Researcher: The binder covers a helical face and a neighbouring strand of a plasmid stabilization system protein from Bacteroidota.

The target sequence is: MNYILTRQAEEDLIQIYLYGQAFFGPTQAEKYHGSLENTFNRIAENPEMYPLATSIHKGYRYCVHSSHTIFFTVEDQVRIVRIIGKQKFP

The starting nanobody is: QVQLVESGGGVVQPGRSLRLSCAASGFNIYLFNMGWYRQAPGKQRELVASIKRFSSITNYADSVKGRFTISRDNSKNTMYLQMNSLKPEDTAVYYCAKIIGSIISDEYNYWGQGTQVTVSS

The predicted pose of the binder on its target:
């Protein structure tokens, strides 16, 4: 199974990268981005192994990746809906 | 609005080179996975080359490795495909794409209009 990112998840990913670049430098930000992409691929390989996040939204599942939580749905493909960490909360 | 405009296609003899350009507007190409796809008549569209967001990491179809080079000029918001040692089997419409999700799945990509490349003697 493959994955896609929703528009909101793409915006989350961009902000995570920009934060990492500003505070840890481009090398570390790129490395963290690569690790996130690896996790997206692992989710897509076995998406139904991951716990439901029903209390947040019906049909959502989640995966914790370091300081972020990846929220996704399982349809014809895995849809990465949000990537939320402490830096993304107002 | 997301807009991708390909240019640089044409008719060339085998063994020659072409350089395709993809001018992007409405988004910053560095922030997204980008790719070149091609489609020959009666065949499915296939990934030719891709360049990963936030990096200079590239990937190529086996049929073009060593001959084609994808690159990105962030200051011009433009992606390129340098095509060397062209063969008749490279004849296709070439599309640039803003890739959504994995590079294997092209269902949700944003596409340009395409540019024709014809390699014939």
């Amino acid at each position: 199974m493959n994955y896609i990112l929703t528009r909101q998840a793409e915006e989350d990913l961009i902000q995570i990268y920009l934060y990492g670049q500003a505070f840890f430098g481009p090398t570390q930000a790129e490395k963290y981005h690569g690790s996130l992409e690896n996790t997206f691929n692992r989710i897509a390989e076995n998406p139904e192994m991951y716990p439901l996040a029903t209390s947040i939204h019906k049909g959502y599942r989640y995966c914790v990746h370091s300081s972020h939580t990846i929220f996704f749905t399982v349809e014809d493909q895995v849809r990465i809906v949000r990537i939320i960490g402490k830096q993304k909360f107002p | 609005q997301v807009q991708l405009v390909e240019s640089g296609g044409g008719v060339v003899q085998p063994g020659r080179s072409l350089r395709l350009s993809c001018a992007a507007s409405g988004f910053n190409i560095y922030l997204f996975n980008m790719g070149w796809y091609r489609q020959a008549p009666g065949k499915q569209r296939e990934l030719v080359a891709s360049i990963k967001r936030f990096s200079s990491i590239t990937n190529y179809a086996d049929s073009v490795k060593g001959r084609f080079t994808i690159s990105r000029d962030n200051s011009k918001n433009t992606m390129y495909l340098q095509m060397n040692s062209l063969k008749p089997e490279d004849t296709a419409v070439y599309y640039c794409a803003k890739i959504i999700g994995s590079i294997i799945s092209d269902e949700y990509n944003y596409w340009g209009q395409g540019t024709q490349v014809t390699v014939s003697s």

How do they meet?

Modeller: CDR1 and CDR2 lie against the helices, while CDR3 runs beside the target's N-terminal strand. Residues are numbered sequentially along each chain, without an antibody scheme. All structures and outcomes here are computed predictions, untested by experiment.

Researcher: Take R53I with I104L. Binder Arg53 rests against target Leu13 and His33, and Ile104 against target Asn2.

Modeller: This mutant underperforms the start in silico and has no reliable placement. Isoleucine may lack arginine's reach, though either mutation could be responsible.

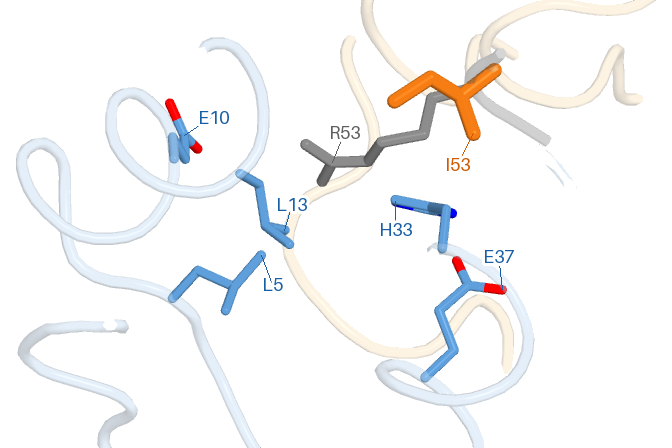
R53I is shown with the old side chain gray, the new orange, and target residues including Leu13, His33 and Glu37 blue. In every panel, a dashed line is a polar contact in that particular model; a bond that most other predictions lack is treated as absent in the text.

Researcher: What about K52R with I104R? Binder Lys52 forms a salt bridge with target Glu37, and Ile104 meets target Asn2.

Modeller: It greatly outperforms the start in silico and becomes the working design, carrying both mutations forward. Arg52 keeps the bridge and adds target His33, perhaps because its flat guanidinium suits both partners. Arg104 only grazes target Asn2 and Asn41. Binder Ile100, Ser102 and Glu107 gain contacts with target Leu5, Asn2 and Gln77 respectively, while Phe32 loses target Ile14 and Arg53 loses target Leu13. Neither mutation can be credited alone.

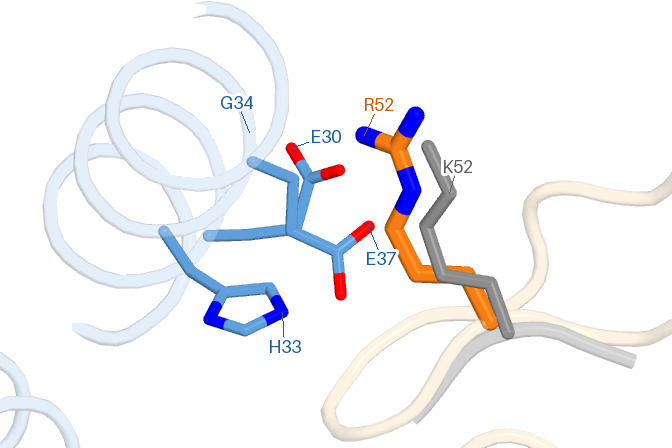
K52R is shown with target His33 and Glu37.

Researcher: And R53Y with R104Y? Binder Arg53 now touches target His33 and pairs with Glu37; Arg104 sits at the interface's rim.

Modeller: In silico, it underperforms the working design badly. No dependable complex emerges, possibly because tyrosine cannot supply the salt bridge.

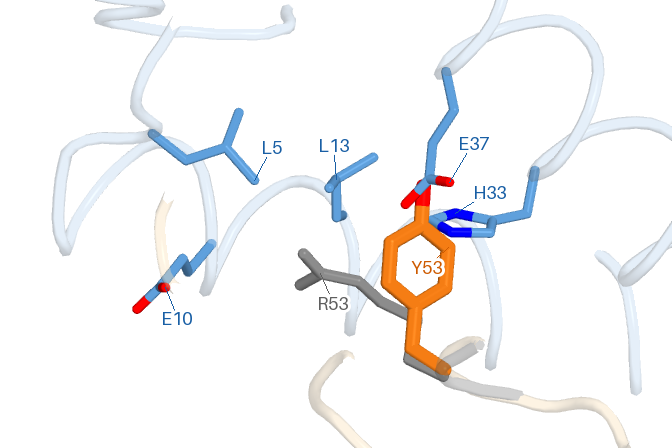
R53Y is overlaid on the working design's pose, near target His33 and Glu37.

Researcher: How about I57L with S105D? In CDR2, Ile57 brushes target Glu30; in CDR3, Ser105 contacts target Asn2.

Modeller: That pair underperforms by a wide margin in silico. Leu57 makes no lasting contact. Asp105 retains target Asn2 and hydrogen-bonds to target Gln77, but binder Glu107 loses its bond there. The two carboxylates may compete.

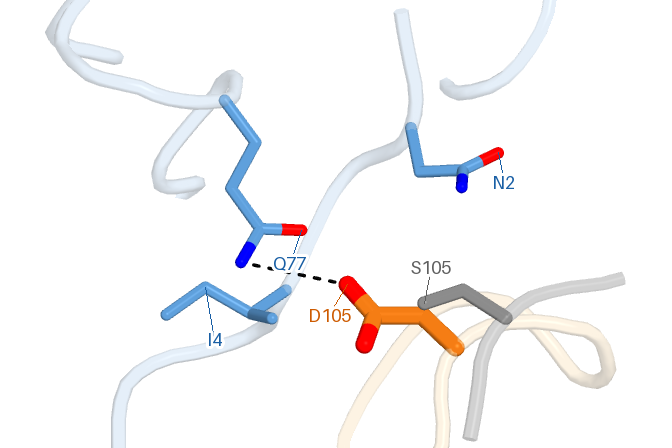
S105D is shown with target Asn2, Ile4 and Gln77.

Researcher: Suppose R53P and R104Y replace the arginines beside target Glu37 and Asn41, respectively.

Modeller: The mutant heavily underperforms in silico, with its position uncertain. Proline removes a charge and restricts the backbone, which could distort CDR2.

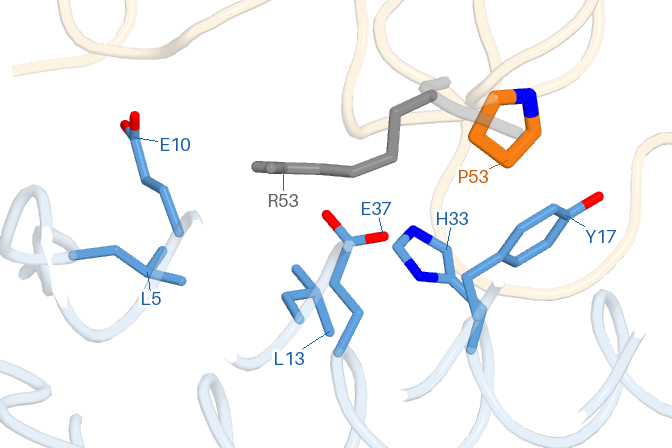
R53P is shown with target Leu13, His33 and Glu37.

Researcher: What of F54D with Y108F? Binder Phe54 nestles among target Ile14, Tyr17 and His33. Binder Tyr108 touches target Ile4 and Gln77 and hydrogen-bonds to Asp76.

Modeller: It underperforms severely in silico and lacks a trustworthy pose. Aspartate probably suits that largely nonpolar patch poorly, and Phe108 has no hydroxyl to donate a hydrogen bond.

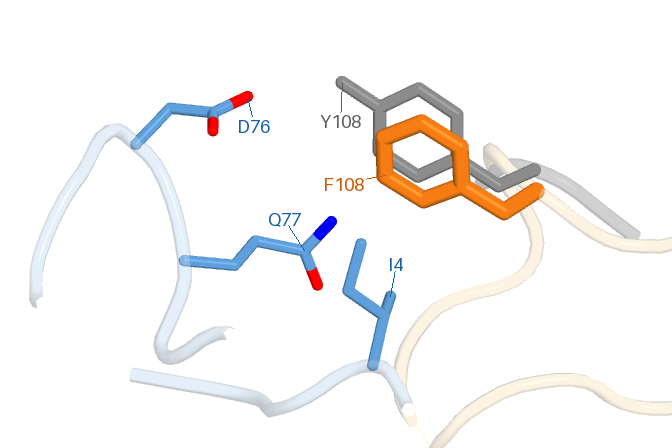
Y108F is overlaid on the working design's pose, near target Ile4, Asp76 and Gln77.

Researcher: Consider I57H with S102V. Binder Ile57 skims target Glu30, while Ser102 lies against target Asn2 and Tyr3, bonding backbone to backbone with the latter.

Modeller: In silico this greatly underperforms, leaving the docking unresolved. Branched valine might crowd the paired backbones, although His57 could also contribute.

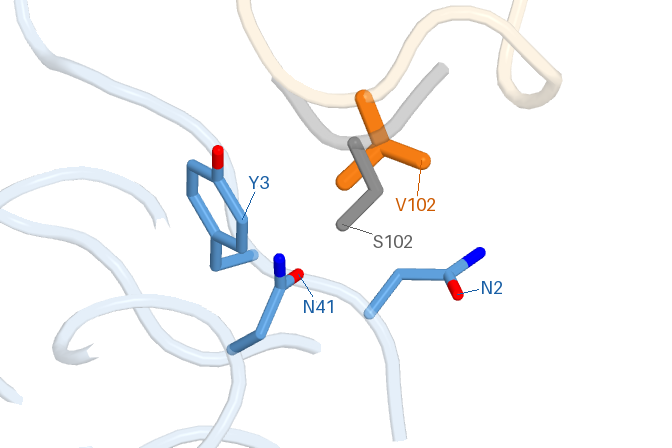
S102V is shown with target Asn2, Tyr3 and Asn41.

Researcher: And S102N with S105D? Both binder serines touch target Asn2, and Ser102 also pairs with target Tyr3.

Modeller: The combination underperforms in silico. Those contacts survive, but binder Glu107 again loses target Gln77. Both Asp105 mutants share that loss, suggesting that extra negative charge is unwelcome here.

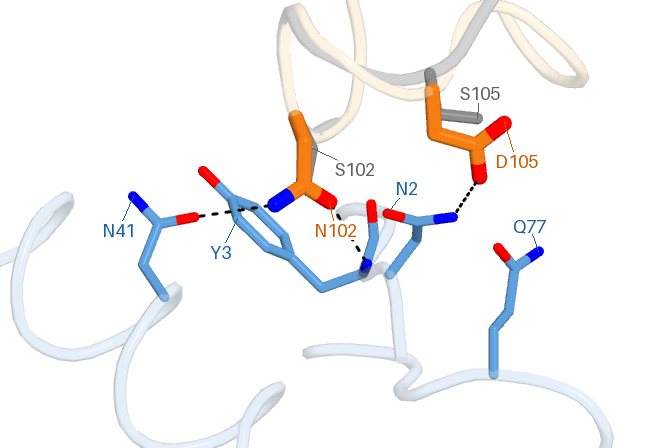
S102N and S105D are shown with target Asn2, Tyr3 and Gln77.

Researcher: What happens with G101W and S102V? Binder Gly101 lightly contacts target Tyr3, Ile4 and Leu5, beside Ser102's backbone bond.

Modeller: Together they underperform sharply in silico. The placement is unreliable; plausibly, such bulk keeps CDR3 away from the strand.

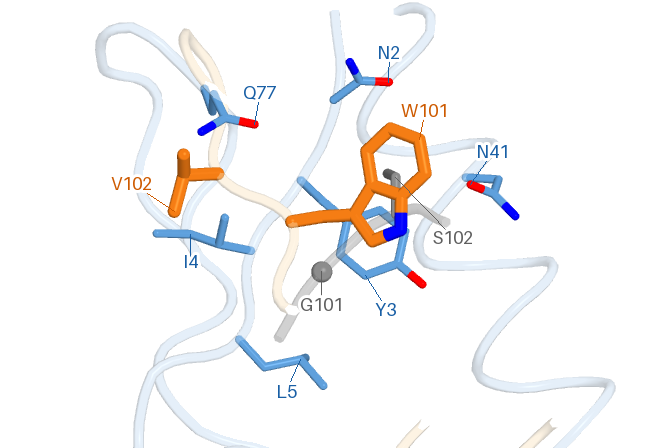
G101W and S102V are overlaid on the working design's pose, near target Tyr3, Ile4 and Leu5.

Researcher: How do R53K and F54W fare? Both original residues touch target His33, with the arginine also bridging to target Glu37.

Modeller: They underperform by far in silico, yielding no convincing complex. Charge and aromaticity are preserved, so shape probably matters at one or both positions.

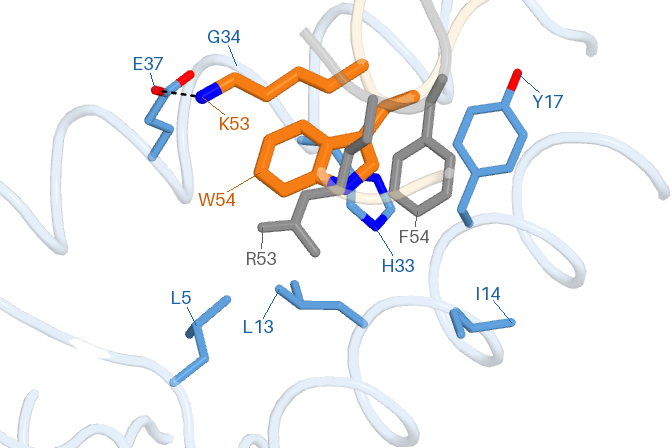
R53K and F54W are shown with target Ile14, Tyr17, His33 and Glu37.

Researcher: Take F32M with G101S. In CDR1, Phe32 leans on target Glu10; binder Gly101 skirts the target strand.

Modeller: Here the mutant strongly underperforms in silico and has no settled orientation. Losing the ring or crowding the strand could explain it.

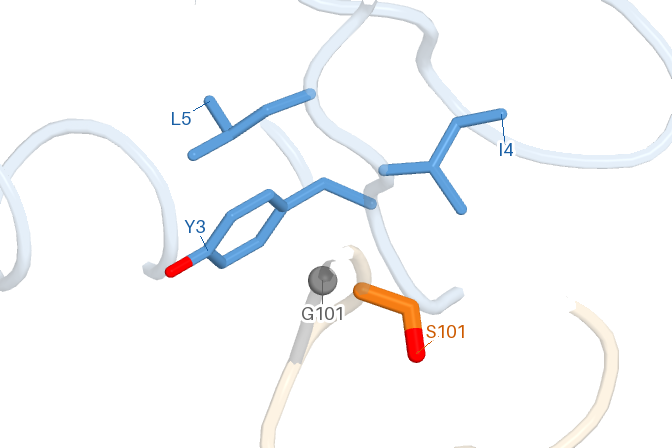
G101S is shown with target Tyr3, Ile4 and Leu5.

Researcher: What about Y30F with R53Y? Binder Tyr30 hydrogen-bonds to target Tyr17, and Arg53 engages target His33 and Glu37.

Modeller: By a large margin, it underperforms in silico. Its contacts cannot be read reliably, but it removes both a bonding hydroxyl and a paired charge, and either may matter.

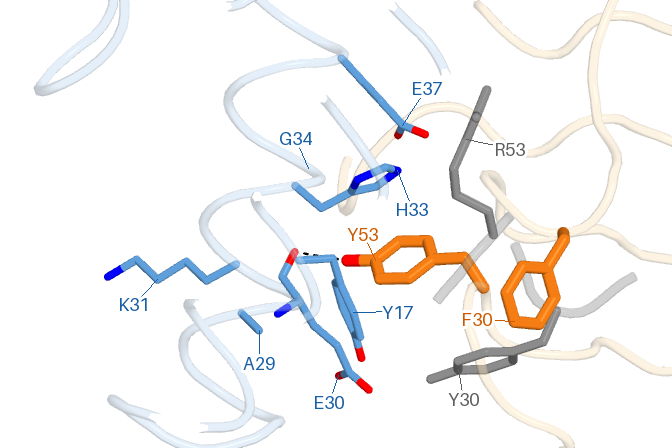
Y30F and R53Y are shown with target Tyr17, His33 and Glu37.

Researcher: And F32W with G101A, at the positions facing target Glu10 and the strand?

Modeller: This underperforms badly in silico, without a credible pose. Even a methyl may be too much at binder position 101, though the larger ring at 32 is equally suspect.

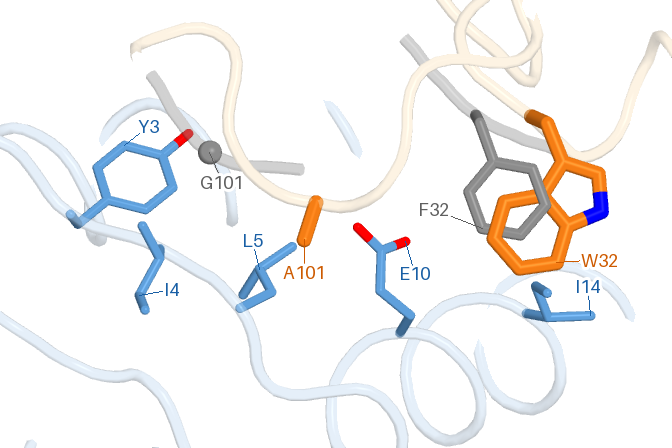
F32W and G101A are shown with target Ile4, Leu5, Glu10 and Ile14.

Researcher: Consider S102F with R104L. Binder Ser102 pairs with target Tyr3, and Arg104 brushes target Asn2 and Asn41.

Modeller: The pair greatly underperforms in silico and cannot be placed with confidence. Phenylalanine may not fit beside the strand, and leucine removes a possibly useful charge.

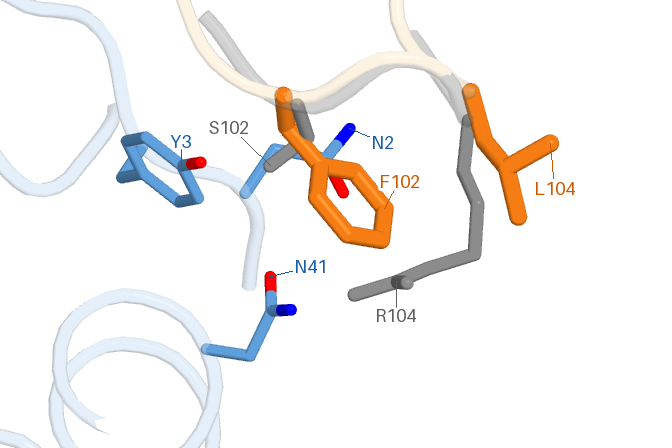
S102F and R104L are shown with target Asn2, Tyr3 and Asn41.

Researcher: What if R53K and R104F replace the arginine bridging to target Glu37 and the one grazing target Asn2?

Modeller: In silico, the result underperforms heavily, and its arrangement is uncertain. Lysine may not reproduce arginine's geometry, or Arg104 may matter more than its sparse contacts suggest.

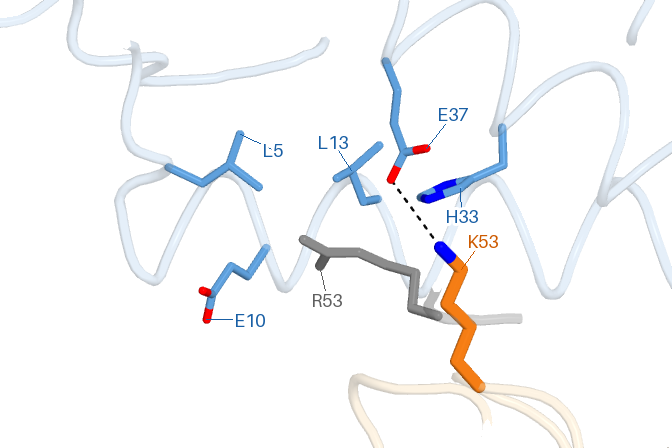
R53K is shown with target Glu10, His33 and Glu37.

Researcher: How about R53Y with Y108N? Binder Arg53 meets target His33 and Glu37; Tyr108 meets target Ile4, Asp76 and Gln77.

Modeller: This mutant underperforms severely in silico. No clear pose forms, perhaps because the helix and strand contacts suffer together.

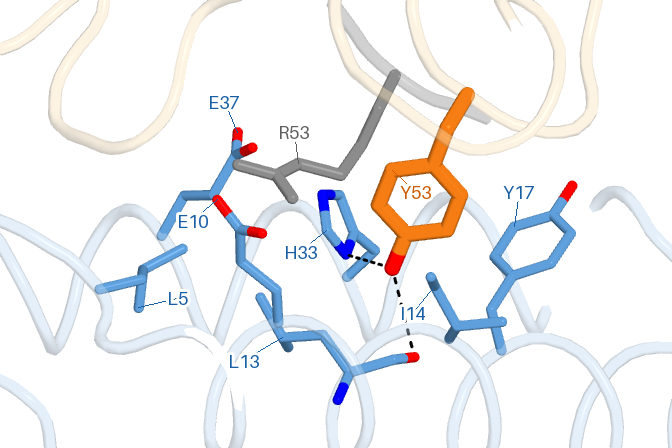
R53Y is shown with target Leu13, His33 and Glu37.

Researcher: And L31Y with I100V? Binder Leu31 rests on target Ile14, and Ile100 shares a backbone hydrogen bond with target Leu5.

Modeller: It outperforms the working design in silico, so both mutations are kept. Both contacts persist, binder Phe32 regains target Ile14, and Lys98 gains a salt bridge with target Glu10. The smaller valine or broader tyrosine may let neighbouring residues settle closer, but their effects are not separated.

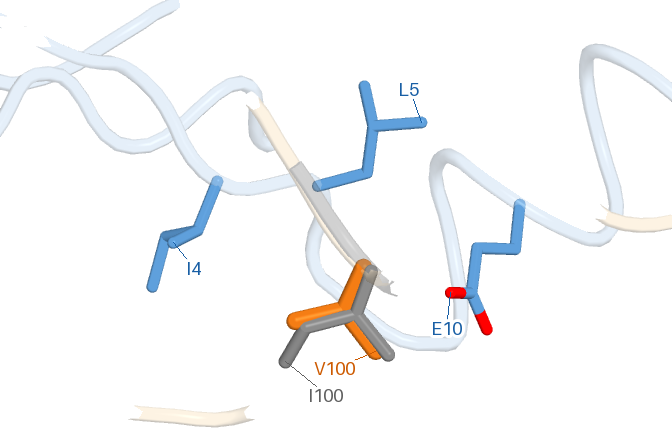
I100V is shown with target Ile4, Leu5 and Glu10.

Researcher: Which design ranks highest overall?

Modeller: The one carrying L31Y, K52R, I100V and I104R, which far outperforms the start in silico and has a confidently predicted interface.

Its sequence is: QVQLVESGGGVVQPGRSLRLSCAASGFNIYYFNMGWYRQAPGKQRELVASIRRFSSITNYADSVKGRFTISRDNSKNTMYLQMNSLKPEDTAVYYCAKIVGSIRSDEYNYWGQGTQVTVSS

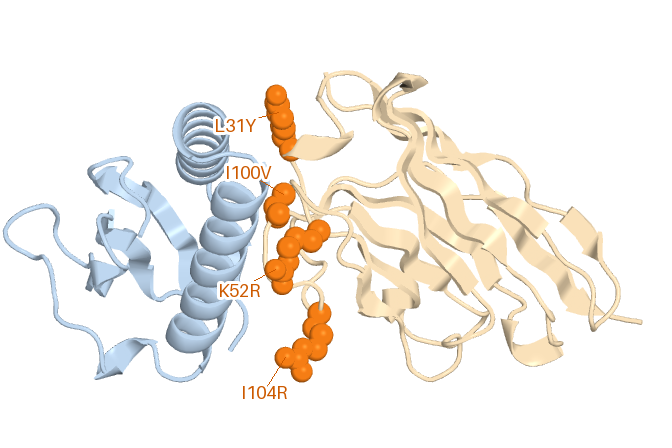
The whole complex shows the target pale blue, the binder pale orange, and side chains differing from the start as orange spheres.

Researcher: So what does this target want from a binder?

Modeller: On the helices, the predictions favor arginines at binder positions 52 and 53, facing target His33 and Glu37. They also favor aromatics at 30, 31, 32 and 54 around target Ile14 and Tyr17, with binder Lys98 opposite target Glu10.

Along the strand, they favor a compact Val100, Gly101 and Ser102 in the binder, whose backbone pairs with target Leu5 and Tyr3. Nearby, binder Arg104 is retained, Ser105 and Glu107 hydrogen-bond to target Gln77, and Tyr108 covers target Ile4.

In the binder, they disfavor replacing Arg53, Phe32, Phe54 or Tyr108, enlarging positions 101 or 102, and placing aspartate at 105. Because every mutation comes paired with another, each single-position preference remains an inference.